# A Minibinder Against the Archaeal Protein EF806_02545

The target is UPF0147 protein EF806_02545, from Euryarchaeota, and the binder is a minibinder of 80 residues.

Target sequence: MMSTKEETIRECVDIIEKIIADASVPKNIRRVVGEVRSNILDESKDIPMRATMAISLLEEISSDSNMPLPTRTKIWEVISLLETISVD

Starting binder sequence: QEFEEIIEALEEFAKENPSNSPHPRFLIRVLRYFKEQAEKKGEEDLEEIKSDLIDILKKKFPDGDDEVYYLYQKVIEAIQ

Both the structures and the effects described here are computed, read from predicted complexes and scored at the interface; none of them was measured.

## The aromatic side chains of helix 2

What happens if Phe26, on the binder's helix 2, gains a hydroxyl group through F26Y? The modelled interaction stays about as strong as before, so the best design so far keeps its phenylalanine. Phe26 lies against the target's Thr73, Trp76 and Glu77, and its backbone hydrogen-bonds to Ser80. The model does not settle where the tyrosine side chain sits. Tyrosine is still a large aromatic residue, which may be why so little changes.

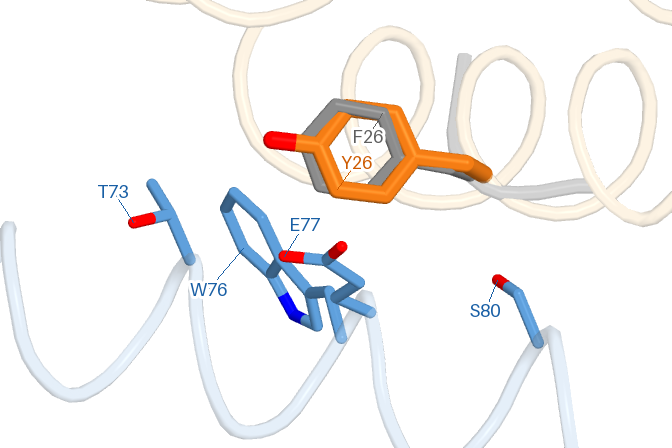
The F26Y replacement near the target's Thr73, Trp76, Glu77 and Ser80, with the old side chain in gray, the new one in orange and the target's residues in blue. Here and below, any dashes link polar atoms that lie close in one sampled model; the discussion ignores those that don't recur across predictions.

Further along the same helix, can Tyr33 become a glutamate while Ser21 becomes a histidine? This variant, S21H with Y33E, is predicted to destabilize the complex, and it is not carried forward. Tyr33 rests on the target's Arg72 and Trp76, whereas Ser21 makes only a marginal contact with Thr84. Neither new side chain is placed with confidence. Swapping an aromatic ring for a small charged group probably costs packing against Trp76, but the two replacements came together, so the loss can't be pinned on either one.

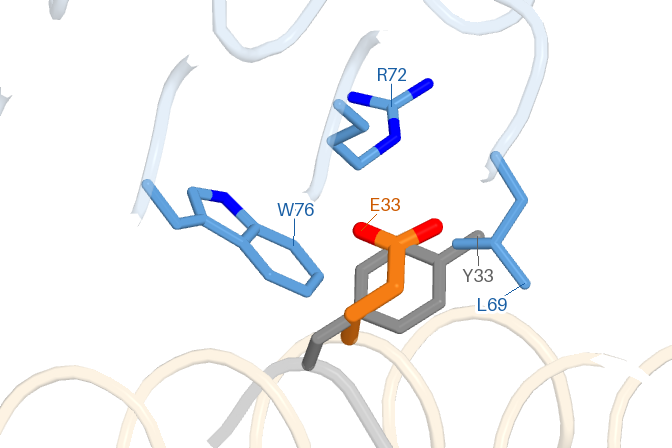
The Y33E replacement, with the target's Leu69, Arg72 and Trp76.

## The start of helix 2

Pro22 sits near the beginning of helix 2, against the target's Ser80 and Leu81. How does the complex respond to a smaller residue there, in P22A? The modelled interaction gets stronger, and this variant becomes the best design so far. Ala22 keeps the contact with Leu81 but no longer packs against Ser80, so the gain does not come from more contact at this position. One plausible reason is that alanine suits a helix better than proline does.

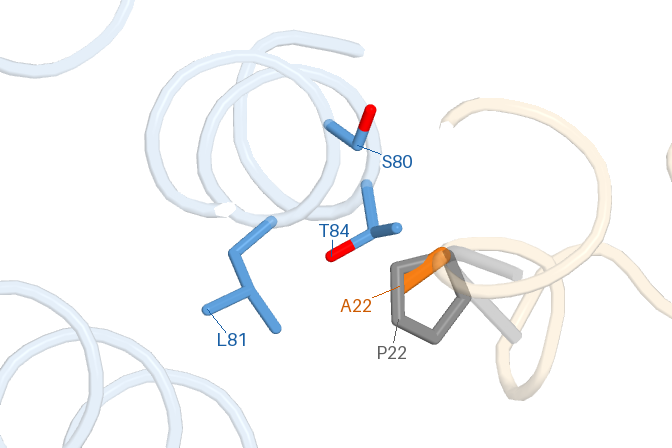
The P22A replacement beside the target's Ser80, Leu81 and Thr84.

## The arginines facing the target's glutamates

Does the interface need both of its helix 2 arginines? In one variant, R25A and R29Y arrive together, and the pair is predicted to destabilize the complex severely. The best design so far stands. In it, Arg25 packs against Ser80 and Glu83 and forms a salt bridge with Glu83. Arg29 forms salt bridges with Glu59 and Glu83 while lying against Trp76 and Ile79. The model gives no reliable position for either new side chain. Both replacements remove a positive charge facing acidic target residues, a likely source of the loss, though this variant can't divide the blame.

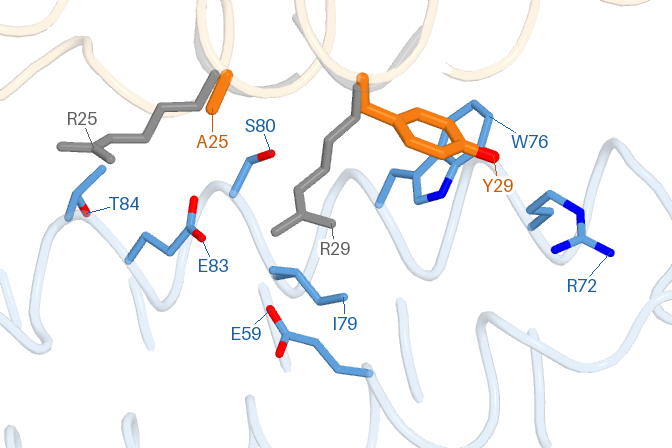
R25A and R29Y laid onto the earlier design's pose, with the target's Glu59, Arg72, Trp76, Ile79, Ser80, Glu83 and Thr84.

What if Arg29 alone changes, to a residue that is polar but uncharged? With R29N, the modelled interaction again becomes much weaker, and arginine stays. Here the effect belongs to position 29 by itself. Arginine's salt bridges to Glu59 and Glu83 have no equivalent in asparagine, which is neutral and shorter, and the new side chain's placement is uncertain. Polarity alone does not seem to be enough.

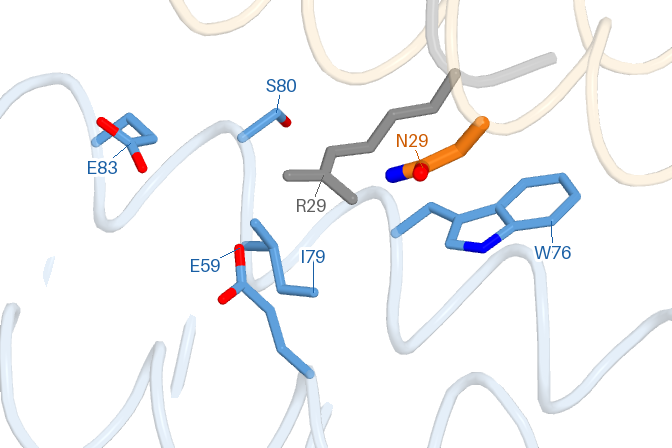
The R29N replacement among the target's Glu59, Trp76, Ile79, Ser80 and Glu83.

Could an aromatic ring move from one position to the other, with F26S and R29F in the same variant? The complex is predicted to be strongly destabilized, and the variant is dropped. Before the change, Phe26 covers Thr73, Trp76 and Glu77, while Arg29 pairs with Glu59 and Glu83. Afterwards neither side chain has a dependable pose. Serine is too small to replace the ring at 26, and phenylalanine brings no charge to 29. Either could account for the damage, and the result doesn't separate them.

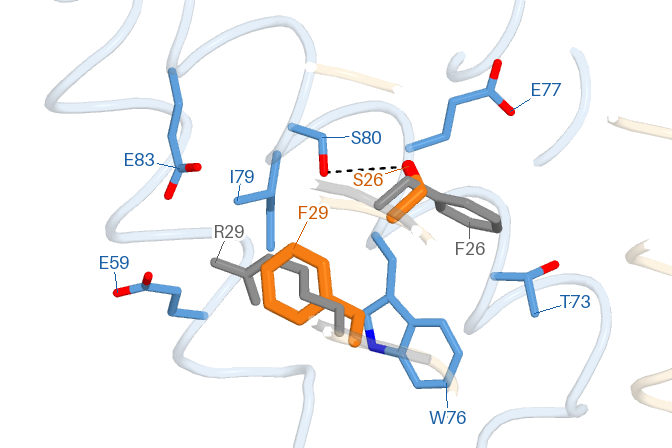
F26S and R29F, with the target's Glu59, Thr73, Trp76, Glu77, Ile79, Ser80 and Glu83.

Back at position 22, now an alanine against Leu81, is even less side chain acceptable? The A22G variant is predicted to be far less stable in complex with the target, so Ala22 remains. The glycine is not confidently positioned. It has no side chain to offer Leu81, and it is also more flexible than alanine in a helix. Either property may contribute.

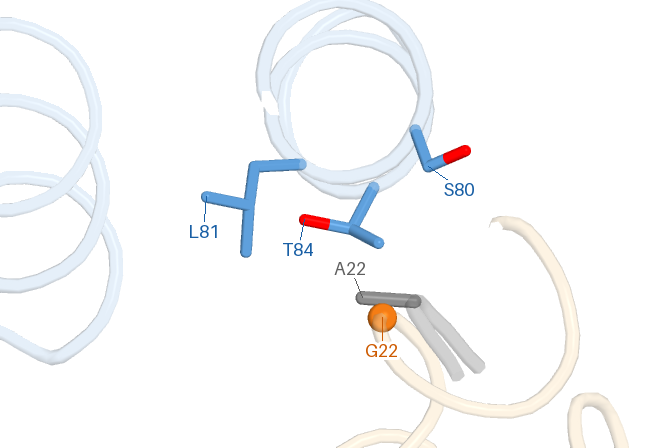
The A22G replacement near the target's Ser80, Leu81 and Thr84.

## Helix 1, and a return to helix 2

Glu12, on helix 1, has no steady contact with the target. Does reversing its charge, in E12R, matter at all? It does in the prediction: the modelled interaction gets stronger, and Arg12 joins the best design so far. Yet the arginine makes no steady target contact either, so the contacts do not explain the gain.

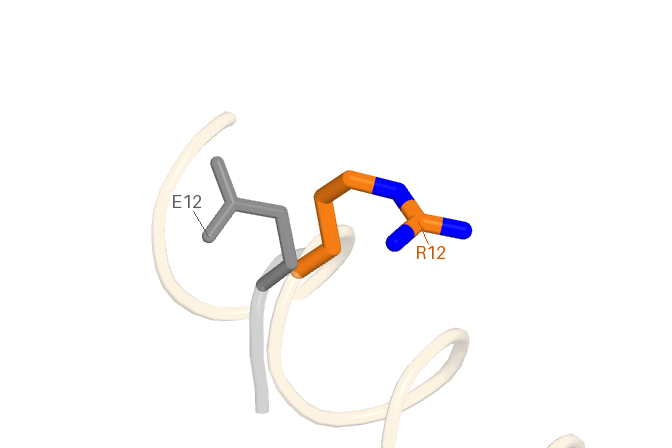
The E12R replacement on helix 1, where no target residue is close enough to be drawn.

Arg29 lies partly against Trp76 and Ile79, so would a large aromatic residue serve there? The R29W variant is predicted to destabilize the complex by a wide margin, and it is set aside. Tryptophan has plenty of surface for packing but no positive charge for Glu59 and Glu83, and the model is unsure where it goes. That fits the idea that charge matters here as well as bulk.

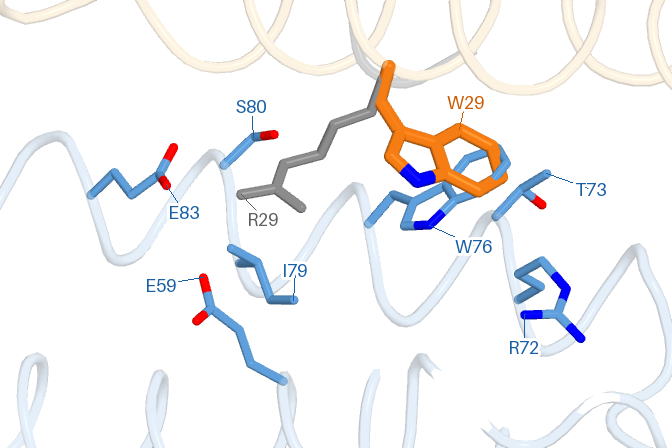
R29W laid onto the earlier design's pose, with the target's Glu59, Arg72, Thr73, Trp76, Ile79, Ser80 and Glu83.

If removing the side chain at 22 is one extreme, what does the other look like, with A22Y? The modelled interaction weakens greatly, and alanine is kept. Ala22 makes a compact contact with Leu81; the much larger tyrosine has no trustworthy placement. Its size is the likeliest problem, since there may be little room for it at this spot.

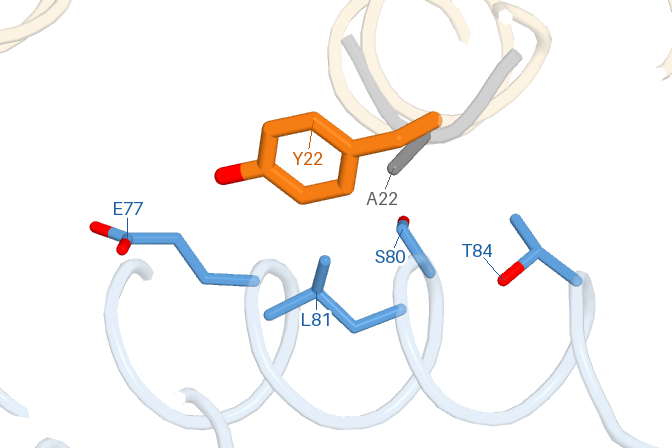
The A22Y replacement, with the target's Glu77, Ser80, Leu81 and Thr84.

Can a small, greasy side chain stand in for Arg29, as in R29V? This too is predicted to destabilize the complex heavily, leaving the best design so far unchanged. Valine might suit Trp76 and Ile79, but it cannot form a salt bridge with Glu59 or Glu83, and its pose is unresolved. The missing charge again offers a simple explanation.

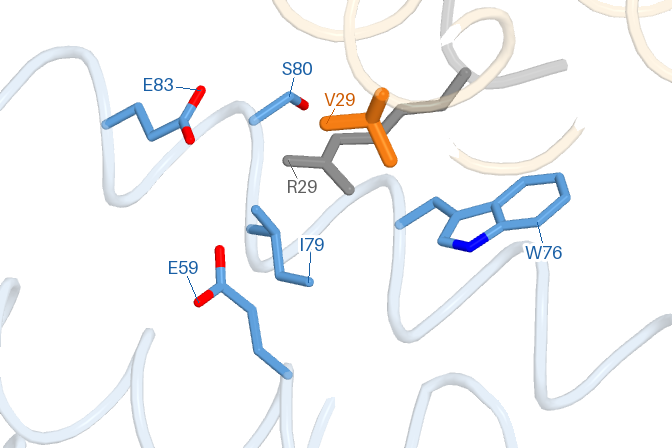
The R29V replacement near the target's Glu59, Trp76, Ile79, Ser80 and Glu83.

## Helix 4 and the back of the binder

Tyr70, on helix 4, makes no steady contact with the target. Does trimming it to alanine, in Y70A, change anything? The complex is predicted to be more stable, and Ala70 is carried forward. There is no steady target contact before or after, so the interface offers no direct reason for the improvement.

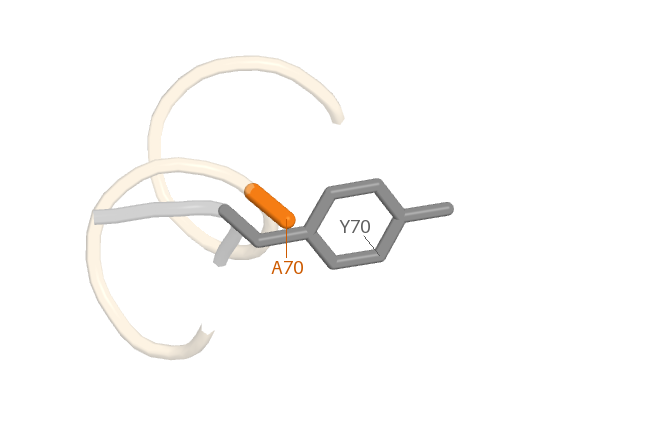
The Y70A replacement on helix 4, with no target residue close enough to be drawn.

What do two mild changes do together: Q37E on helix 2 and I49L on helix 3? The modelled interaction strengthens, and both enter the best design so far. Residue 37 has no steady target contact in either form, and residue 49 only grazes the target's Leu69, as isoleucine and as leucine alike. The contacts leave the gain unexplained, and it can't be assigned to one replacement.

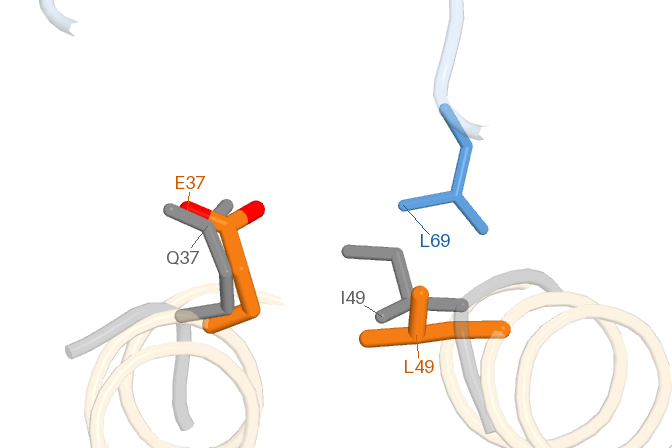
Q37E and I49L, with the target's Leu69.

## Phe26 and Arg25 beside Ser80

Does position 26 need a ring, or will any greasy side chain do, as in F26I? The modelled interaction becomes far weaker, so Phe26 stays. Ile26 keeps its contact with Glu77 and the backbone hydrogen bond to Ser80, but loses Thr73 and Trp76. Elsewhere, Ala22 gains contact with Ser80 and Ile56 with Pro70, which evidently does not compensate. Isoleucine lacks the broad, flat ring that probably suits Trp76.

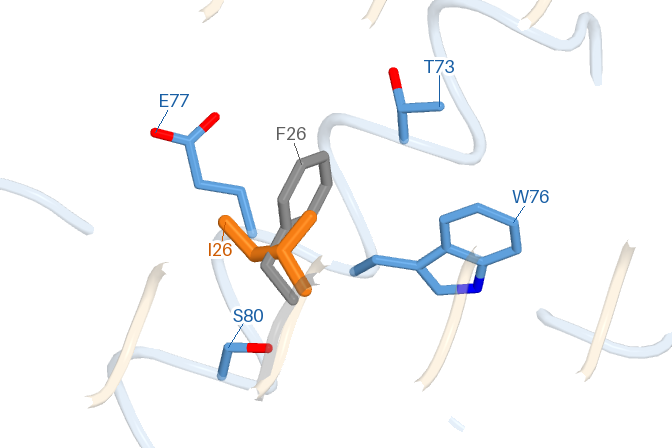
The F26I replacement among the target's Thr73, Trp76, Glu77 and Ser80.

How does the same isoleucine fare when Arg25 also becomes a leucine, in R25L with F26I? The complex is again predicted to be greatly destabilized, and neither replacement is kept. Leu25 still touches Ser80 but loses Glu83, salt bridge included. Ile26 retains only Glu77, without the backbone bond to Ser80, and Tyr33 loses its contact with Leu69. F26I is already very harmful alone, so the added cost of losing Arg25's charge remains unclear.

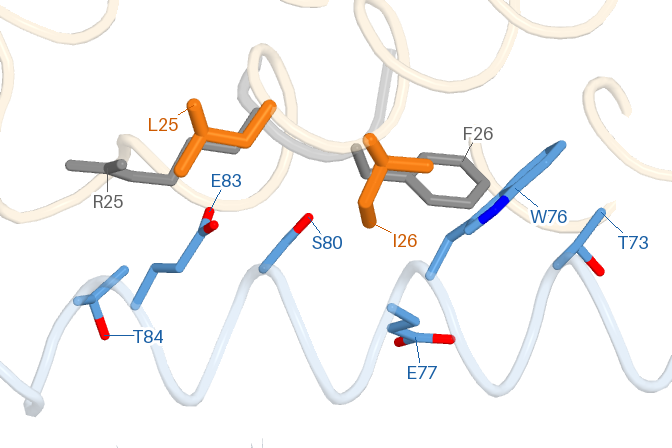
R25L and F26I, with the target's Thr73, Trp76, Glu77, Ser80, Glu83 and Thr84.

## Helix 3 beside Leu69

Leu49 only brushes the target's Leu69. Is that slight contact dispensable, as L49A would suggest? The variant is predicted to destabilize the complex, though not as drastically as the changes at Arg29, and Leu49 is retained. Alanine makes no steady contact with Leu69. Its smaller greasy surface is a reasonable explanation.

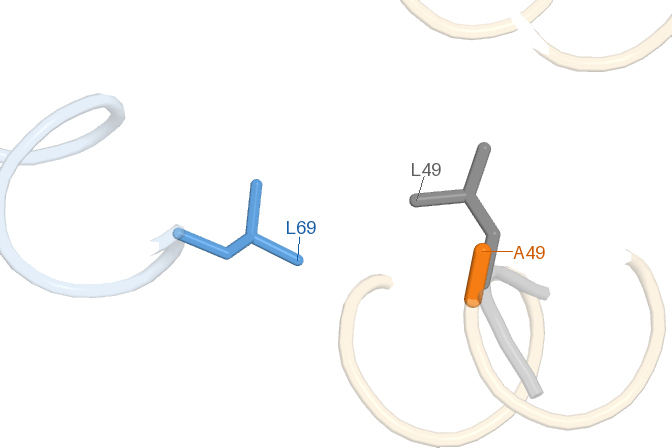
The L49A replacement beside the target's Leu69.

## What this target wants from a binder

The best design overall carries E12R, P22A, Q37E, I49L and Y70A, and its modelled interaction is far stronger than that of the starting design.

Final binder sequence: QEFEEIIEALERFAKENPSNSAHPRFLIRVLRYFKEEAEKKGEEDLEELKSDLIDILKKKFPDGDDEVYALYQKVIEAIQ

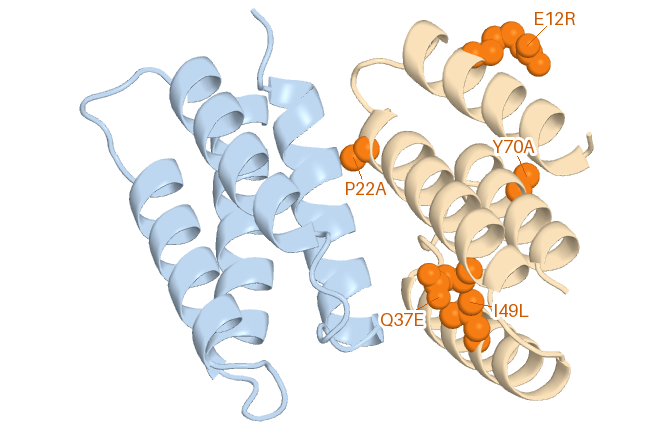
The whole final complex, with the target in pale blue, the binder in pale orange and the side chains that differ from the start as orange spheres.

The predictions favor a helix that sets an aromatic, positively charged face against the target. Position 29 calls for arginine, which reaches Glu59 and Glu83 while covering Trp76 and Ile79; asparagine, tryptophan and valine each fail badly there on their own. Position 26 favors an aromatic ring against Trp76: tyrosine does about as well as phenylalanine, while isoleucine is much worse. Position 22 favors a small side chain beside Leu81, with alanine ahead of proline, glycine and tyrosine.

Other lessons are less certain. Arg25, paired with Glu83, and Tyr33, against Leu69, Arg72 and Trp76, look worth keeping, but they were changed only alongside other residues. On helix 3, leucine at 49 is favored over alanine, while Leu53, Ile56 and Lys60, which pairs with Glu77, complete the modelled contact without having been varied. The gains with E12R and Y70A show that positions away from the interface can also matter in the prediction, for reasons the contacts don't reveal.

What to avoid, then, is losing the charge at 29, losing the ring at 26, or straying far from alanine's size at 22. Whether any of these designs really binds remains unknown.